Antibody substitutions at an interface with NSE2

The target is the E3 SUMO-protein ligase NSE2 from Neognathae.

Target sequence: MEIVLFPIIVRPQSDSNDNDNIEQIDEDIAVTQSQMNFICPITQEEMKKPVRNKVCGHSYEEDAILKIIQTRKQQKKKVRCPKIGCSHDDVKGSDLVPDEALKRAIDSQNKQSWSTL

Starting antibody Fv, numbered sequentially along each chain: VH: EVQLQESGPSLVKPSQTLSLTCSVTGDSIGNNRHSWIRKFPGNKLEYMGYITQNGDTYYHPSLKSRISITRDTSKNQHYLQLSSVTTEDTATYYCANVFQKYWGEGTLVTVSA VL: DIVLTQSPATLSVTPGDSVSLSCRASQSVVFLLHWYQQKSHESPRLLIKYINELISGIPSRFSGSGSGTDFTLSINSVETEDFGMYFCQQTLDQPATFGGGTKLEIK

Predicted starting complex, target first:
């Protein structure tokens, strides 16, 4: 896992499965880039159980967004996506799915950090 | 451990631009949201704005026409510029990673003719 | 903007007293309400996030409670190191806003 600093754009062909680029999915790499994507816009901490909103594509810590949805539902108010710049204003629990790719990326980064300890 | 330190002039004349630097050690500024907050005489705190891990910015609406927050990740610094200052901008200015509990020591900026 | 009103503005107590500081929001902040302490000549310090989650390293005599629009910071048996300013902050709606503060001072 040493090649972390590259960028997605460095792999010009996709001869195997995406995956080693799959992540190219983009798995991508730069450690800094990965860390920038792992922070919950609500809690401002690394997500442990990320969920993705199928409507706008943004991800959140599950417990945080569900708590907001529950409280706003009791107040009969919609929930605006907490990601800055997002215009989606009707976040619903039914639109949230586990973000397994993000979870795997977070777990992979944490293994790297642990092994340097 | 993370440390933040503000630097810049302590005296600025009205109508000039206030420019401050926040130097961060112990973590990369690309890892967290970084904010500028000021404290007026009388202990009133104002959240001025922030820059995200991705370089996106948010500014308090009352400051939006005069404020700029930028960064240089290679120097691990972020910057505040506030243009067209008046004496009402006299305050102690803090940089902070508010959700991460780290604040700089603060720097008093006096705007005076 | 969500306005946070803190009361009282000043609270004079003797070490050993237990106190409660109030923060009232102009509209619900859900759970996104945090408390800071600022002692003389120091920068603010985060004490409690999300109403009642005590930050690591903060003494257990501090606690938070409340919901929606009414929130309380409690200090059980005030110590001399606790004197200073206390601010609440909401981060639900932008711009994030702070309360006007409560000064806790020695009687």
């Amino acid at each position: 896992m040493e090649i972390v600093l590259f960028p997605i754009i460095v792999r010009p062909q996709s001869d195997s499965n995406d995956n080693d680029n799959i992540e190219q999915i983009d798995e991508d790499i730069a450690v800094t880039q990965s860390q920038m994507n792992f922070i919950c816009p609500i809690t401002q901490e690394e997500m442990k159980k990320p969920v993705r909103n199928k409507v706008c594509g943004h991800s959140y810590e599950e417990d945080a967004i569900l708590k907001i949805i529950q409280t706003r539902k009791q107040q009969k108010k919609k929930v605006r996506c907490p990601k800055i710049g997002c215009s989606h204003d009707d976040v619903k629990g039914s639109d949230l799915v586990p973000d397994e790719a993000l979870k795997r990326a977070i777990d992979s980064q944490n293994k790297q950090s642990w092994s340097t300890l | 451990e993370v440390q933040l330190q503000e630097s810049g002039p302590s005296l600025v004349k009205p109508s000039q631009t206030l420019s401050l630097t926040c130097s961060v050690t112990g973590d990369s500024i690309g890892n967290n949201r970084h904010s500028w907050i000021r404290k007026f005489p009388g202990n009133k705190l104002e959240y001025m704005g922030y820059i995200t891990q991705n370089g996106d910015t948010y500014y308090h609406p009352s400051l939006k026409s005069r404020i700029s927050i930028t960064r240089d990740t290679s120097k691990n610094q972020h910057y505040l510029q506030l243009s067209s200052v008046t004496t009402e901008d006299t305050a102690t200015y803090y940089c902070a990673n508010v959700f991460q509990k780290y604040w700089g020591e603060g720097t008093l900026v006096t705007v005076s003719a | 903007d969500i306005v946070l009103t803190q009361s009282p503005a000043t609270l004079s107590v003797t070490p050993g007293d237990s106190v409660s500081l109030s923060c009232r929001a102009s509209q619900s902040v859900v759970f996104l309400l945090h408390w800071y302490q600022q002692k003389s000549h120091e920068s603010p310090r985060l004490l409690i996030k999300y109403i009642n989650e005590l930050i690591s390293g903060i003494p257990s005599r501090f606690s938070g409670s409340g919901s929606g629009t009414d929130f309380t910071l409690s200090i059980n048996s005030v110590e001399t190191e606790d004197f200073g300013m206390y601010f609440c902050q909401q981060t639900l709606d932008q711009p994030a806003t702070f309360g006007g503060g409560t000064k806790l001072e020695i009687k």

All structures and outcomes here are computed predictions, and none has been confirmed by experiment.

1. The starting antibody is the first template. Heavy Y50S replaces a tyrosine in CDR-H2 that rests against target Ile84. The binder with this substitution is predicted to underperform the template. No reliable pose emerges, which suggests that serine is too small and polar to cover the isoleucine.

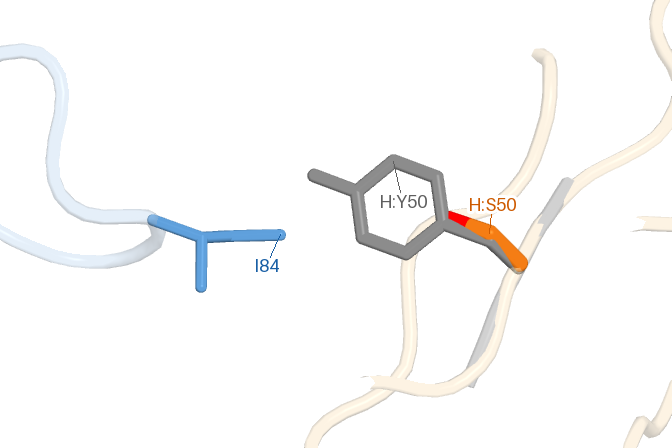
Heavy Y50S, laid onto the template's pose beside target Ile84, with the old side chain gray, the new one orange and the target blue. Here and below, any dashes link polar atoms that lie close in one sampled model; the text follows the consensus of the predictions, so the two can differ.

2. Heavy F99I, light T91S and light A96Y alter the two CDR3 loops, where only heavy Phe99 has a steady partner, target Gln44. The short version: likely better binding, and this becomes the template. Heavy Ile99 keeps that contact, while light Ser91 and Tyr96 brush the same glutamine. A closer fit around it is plausible, but no single substitution can take the credit.

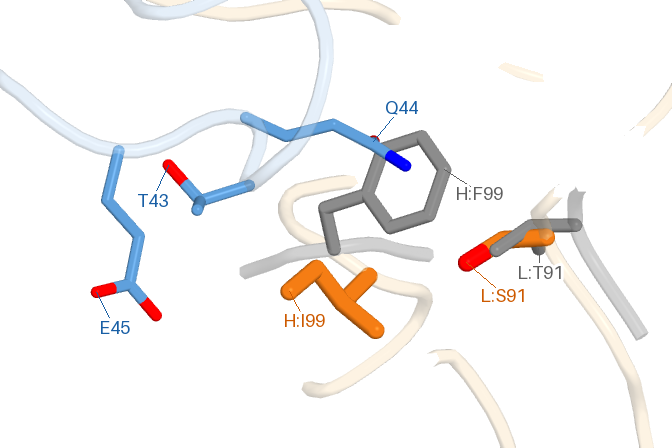
Heavy F99I and light T91S near target Thr43, Gln44 and Glu45.

3. Heavy R33Y replaces a CDR-H1 arginine lying against target Gln44. With the tyrosine in place, the complex is expected to be far more stable, and the substitution is carried forward. The ring reaches target Ile39 as well as Gln44, and heavy Ile99 gains contact with target Thr43. An aromatic face probably suits this partly nonpolar loop better than a flexible, charged side chain.

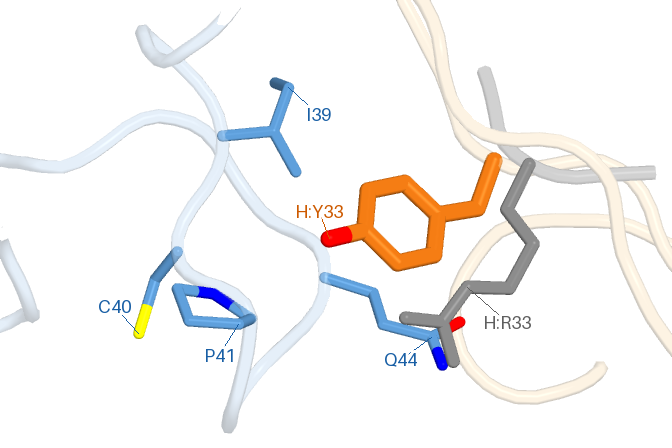
Heavy R33Y with target Ile39, Cys40, Pro41 and Gln44.

4. Light F31L, Y50N and D93V replace a phenylalanine on target Ala64 and Lys67, a tyrosine on target Thr43, and an aspartate paired with target Arg72. As a result, predicted affinity decreases sharply, and the template stands. Light Leu31 retains only the lysine, light Asn50 has no steady partner, and light Val93 merely grazes the arginine. Losing two rings and a salt bridge together probably thins the interface too much.

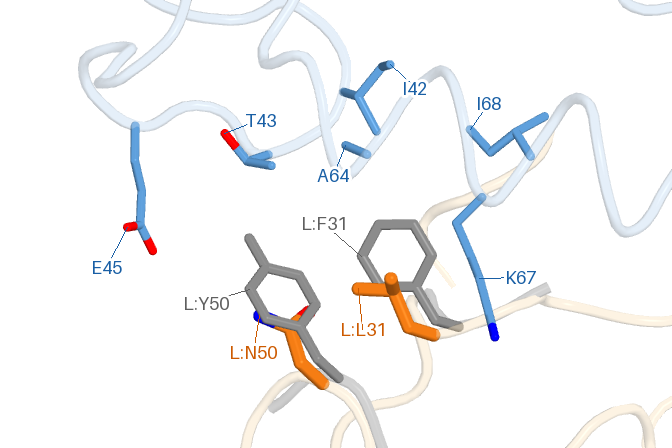
Light F31L and Y50N near target Thr43, Ala64 and Lys67.

5. Heavy T52M lengthens a CDR-H2 residue that only skims target Ile84. With methionine, the modelled binder grips the target worse, so the threonine stays. The new side chain does settle against Ile84, while elsewhere light Asp93 loses its salt bridge to target Arg72. These contacts leave the cause unclear, but added packing evidently does not ensure a gain.

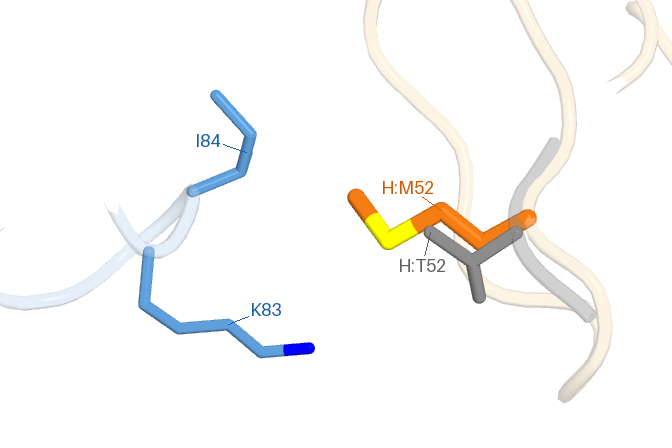
Heavy T52M beside target Lys83 and Ile84.

6. Heavy T57S accompanies light L92R, D93E and Y96S. In the template, heavy Thr57 grazes target Ile84, light Leu92 rests on target Ile68, light Asp93 pairs with target Arg72, and light Tyr96 hydrogen-bonds to target Gln44. This binder is predicted to fall far short of the template and is set aside. Heavy Ser57 still grazes Ile84, but light Glu93 and Ser96 find no steady partners, and heavy Ile99 leaves target Thr43. Light Arg92 lies close to target Arg72, so repulsion probably compounds the losses.

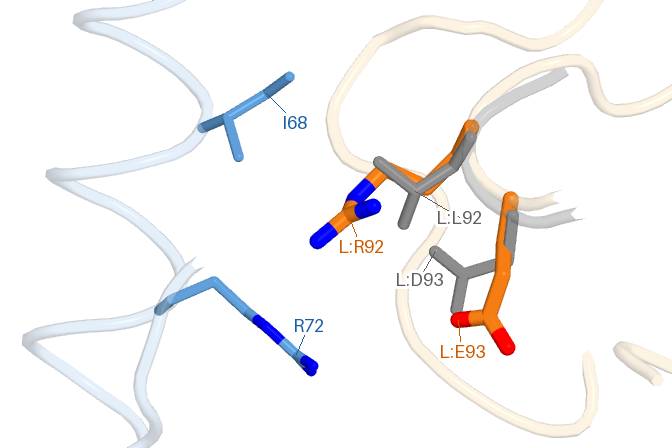
Light L92R and D93E near target Ile68 and Arg72, with the template laid onto the new pose.

7. Heavy T52N, heavy V98G and light L92F change residues that respectively skim target Ile84, skim target Gln44 and Glu45, and rest on target Ile68. In short, binding is likely about the same, and the template is kept. Light Phe92 spans target Ile68 and Arg72, while the two heavy replacements make only faint contact. Heavy Tyr50 leaves target Ile84 and the light Asp93 salt bridge disappears, so gains and losses may cancel.

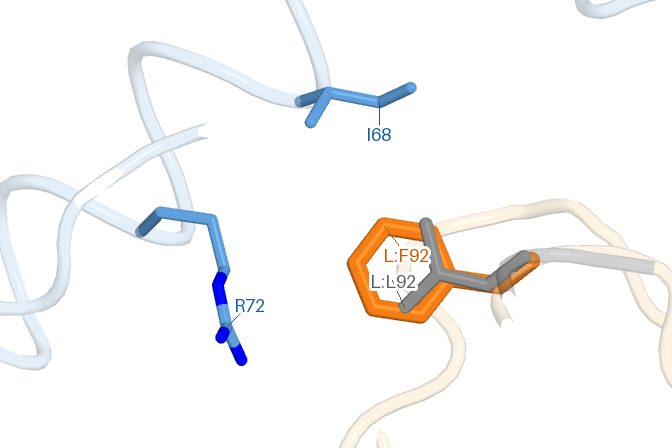
Light L92F with target Ile68 and Arg72.

8. Heavy Q53P and N54D come with light N52S. Both original heavy residues hydrogen-bond to the backbone of target Met36, and heavy Gln53 also touches target Ile39; light Asn52 has no steady partner. The resulting complex is computed to be more stable and becomes the template. Heavy Pro53 lies against target Asn37 and Ile39, and heavy Asp54 forms a hydrogen bond to Asn37 and a salt bridge to target Lys83. Light Ser52 stays uninvolved. The charge pair and a stiffer loop may outweigh the lost backbone bonds and heavy Tyr50's departure from target Ile84.

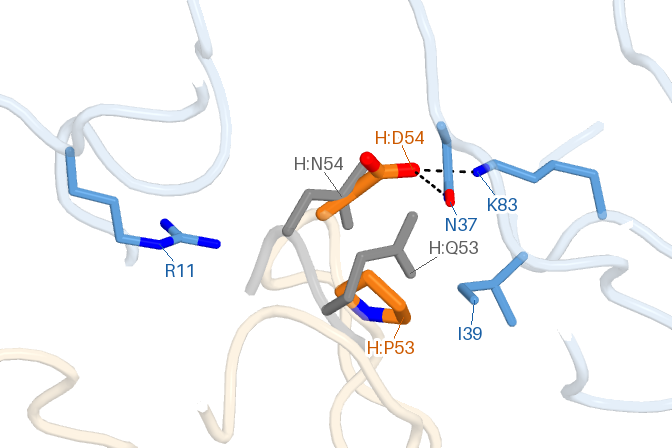
Heavy N54D and Q53P near target Asn37, Ile39 and Lys83, with the preceding template laid onto the new pose.

9. Light L92F alone replaces the leucine on target Ile68. Predicted affinity holds, and the leucine is retained. The ring lies on target Arg72 instead, while light Val30 loses target Lys67, light Asp93 loses its salt bridge, and light Tyr96 loses its hydrogen bond to target Gln44. The phenylalanine seems to exchange one set of contacts for another of similar value.

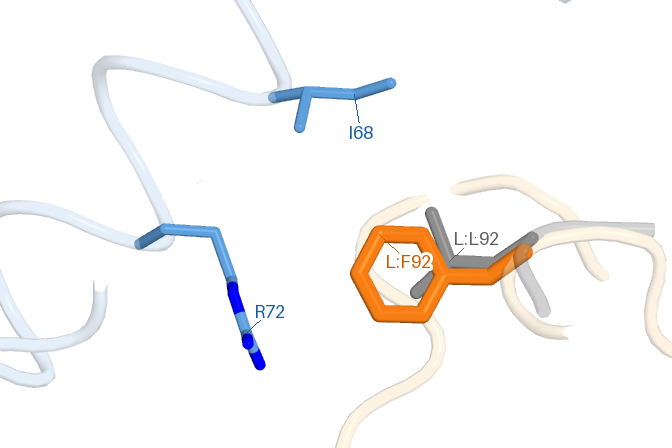
Light L92F beside target Ile68 and Arg72.

10. Heavy T52D and light Q94L are combined with heavy V98G and light L92F. Beforehand, heavy Thr52 skims target Ile84, heavy Val98 skims target Gln44 and Glu45, light Leu92 rests on target Ile68, and light Gln94 has no steady contact. This binder is predicted to grip the target better and becomes the template. Heavy Asp52 and the existing heavy Asp56 both pair with target Lys83. Light Phe92 covers Ile68 and Arg72 of the target, and light Leu94 brushes Ile84. Heavy Tyr33 gains target Pro41 and heavy Tyr50 regains Ile84, although the light Asp93 salt bridge and heavy Ile99's contact with target Thr43 disappear. Since V98G and L92F brought no gain in design 7, the acidic cluster around the lysine is a plausible, though unisolated, cause.

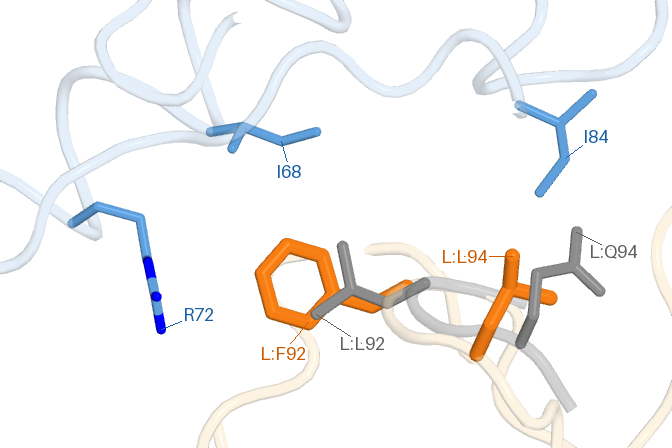
Light L92F and Q94L with target Ile68, Arg72 and Ile84.

11. Heavy I99L, light F92D and light Y96S replace two residues that contact target Gln44 and, at light 92, the ring on target Ile68 and Arg72. The binder is predicted to match the template, which stays. Heavy Leu99 moves to target Glu45, light Ser96 loses contact, and heavy Tyr33 leaves target Pro41. Compensation may come from a salt bridge between light Asp92 and Arg72, and from new contacts of light Phe31 with target Ile42 and Thr43.

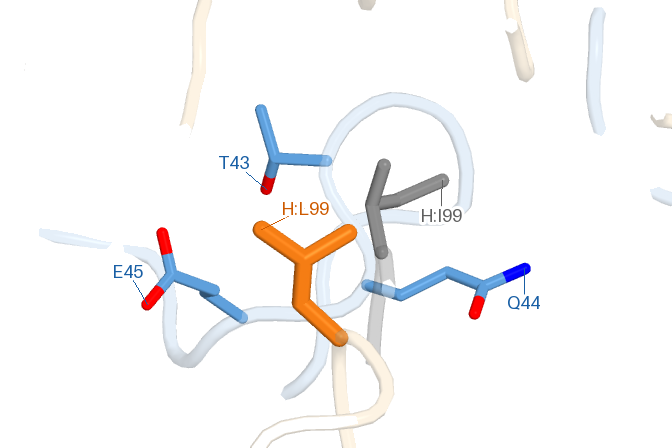
Heavy I99L near target Thr43, Gln44 and Glu45.

12. Heavy S28E, Y33F and Y50L alter a serine without steady contacts, the tyrosine on target Ile39, Pro41 and Gln44, and the tyrosine on target Ile84. The short version: likely no change, so none is adopted. Heavy Glu28 remains free, while heavy Phe33 and Leu50 preserve the tyrosines' contacts. Nonpolar bulk appears to matter more at these two sites than the hydroxyl groups.

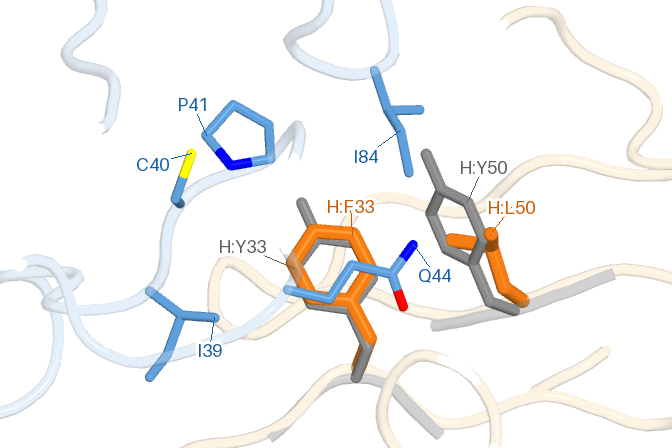
Heavy Y33F and Y50L with target Ile39, Pro41, Gln44 and Ile84.

13. Heavy P53S and I99L accompany light L94P and Y96S. Heavy Pro53 lies on target Asn37 and Ile39, light Leu94 grazes target Ile84, and the other two contact target Gln44. With these substitutions the complex is expected to be less stable, and the template stands. Heavy Ser53 hydrogen-bonds to Asn37 but gives up Ile39, heavy Leu99 makes only faint contact, both light replacements lack partners, and heavy Tyr33 leaves target Pro41. Because I99L and Y96S were tolerated in design 11, suspicion falls on P53S or L94P, though the compensating light Asp92 is also absent.

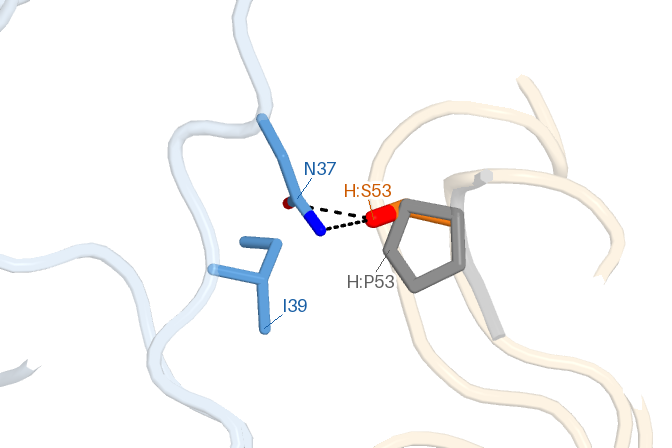
Heavy P53S beside target Asn37 and Ile39.

14. Light Y50H changes the CDR-L2 ring resting on target Thr43. With histidine, the modelled binder grips the target about the same, and the tyrosine is kept. The contact persists, and light Lys49 additionally packs against target Glu45. A smaller ring seems sufficient here, whereas the asparagine of design 4 lost contact.

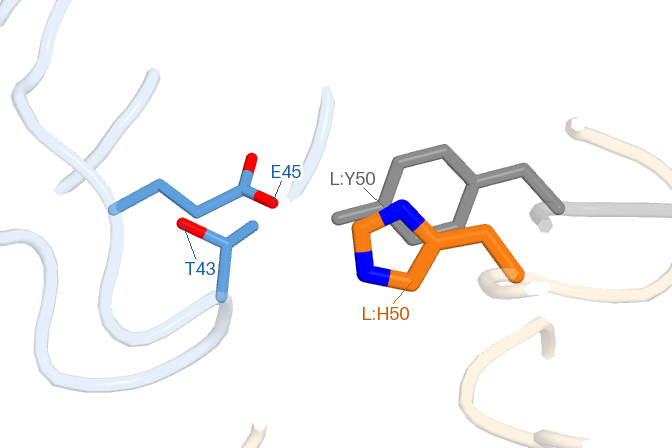
Light Y50H near target Thr43 and Glu45.

15. Heavy S28W, heavy D54Y and light V30I replace a serine without steady contacts, the aspartate bonded to target Asn37 and Lys83, and a valine on target Lys67, Ile68 and Thr71. The binder is predicted to underperform the template by a wide margin and is set aside. The pose shifts: light Ile30 loses Lys67, and light Phe31 takes over Ile68 from light Phe92. Heavy Trp28 finds no partner. Heavy Tyr54 touches both of the aspartate's partners but makes neither the hydrogen bond nor the salt bridge, which is probably the main cost.

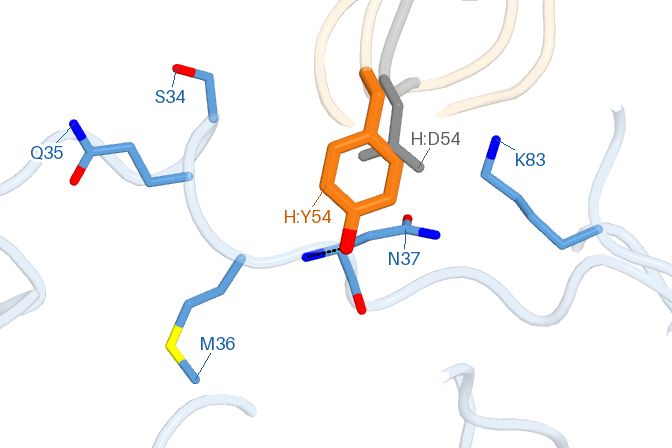
Heavy D54Y with target Met36, Asn37 and Lys83.

Design 10 is the best overall, with a confidently modelled interface and far better predicted binding than the starting antibody. It carries heavy R33Y, T52D, Q53P, N54D, V98G and F99I, with light N52S, T91S, L92F, Q94L and A96Y.

Final sequence: VH: EVQLQESGPSLVKPSQTLSLTCSVTGDSIGNNYHSWIRKFPGNKLEYMGYIDPDGDTYYHPSLKSRISITRDTSKNQHYLQLSSVTTEDTATYYCANGIQKYWGEGTLVTVSA VL: DIVLTQSPATLSVTPGDSVSLSCRASQSVVFLLHWYQQKSHESPRLLIKYISELISGIPSRFSGSGSGTDFTLSINSVETEDFGMYFCQQSFDLPYTFGGGTKLEIK

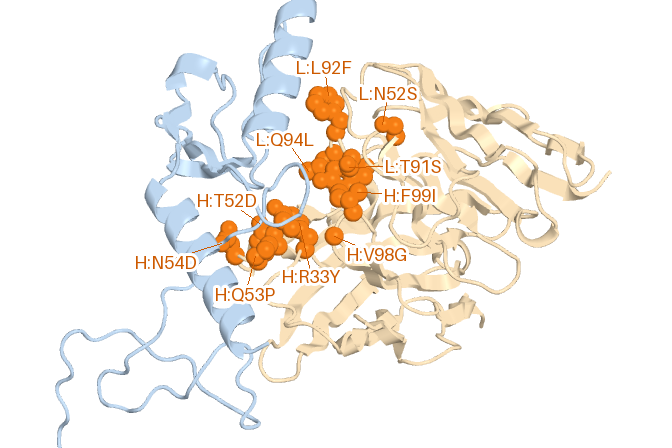
The whole final complex, with the target pale blue, the binder pale orange and side chains that differ from the start as orange spheres.

Against this target, the predictions favor an aromatic ring at heavy 33, covering target Ile39, Pro41 and Gln44; tyrosine there gives the clearest gain from a single substitution. They also favor aspartates at heavy 52, 54 and 56 around target Lys83, proline at heavy 53, and a large nonpolar residue at heavy 50, which joins heavy Tyr58 on target Ile84. Heavy Ile99 and light Tyr96 meet target Gln44, though both can be replaced in some combinations.

On the light chain, the favored design keeps Val30 and Phe31 on the target helix, Leu32 on target Ile42, Lys49 paired with target Glu45, and a ring at position 50 on target Thr43. Light 92 accepts a hydrophobic or acidic residue near target Arg72, and the light Asp93 salt bridge appears dispensable. Serine at heavy 50 and methionine at heavy 52 are disfavored. On evidence from combined substitutions, so are a positive charge at light 92, loss of the acid at heavy 54, and removal of several light-chain contacts at once.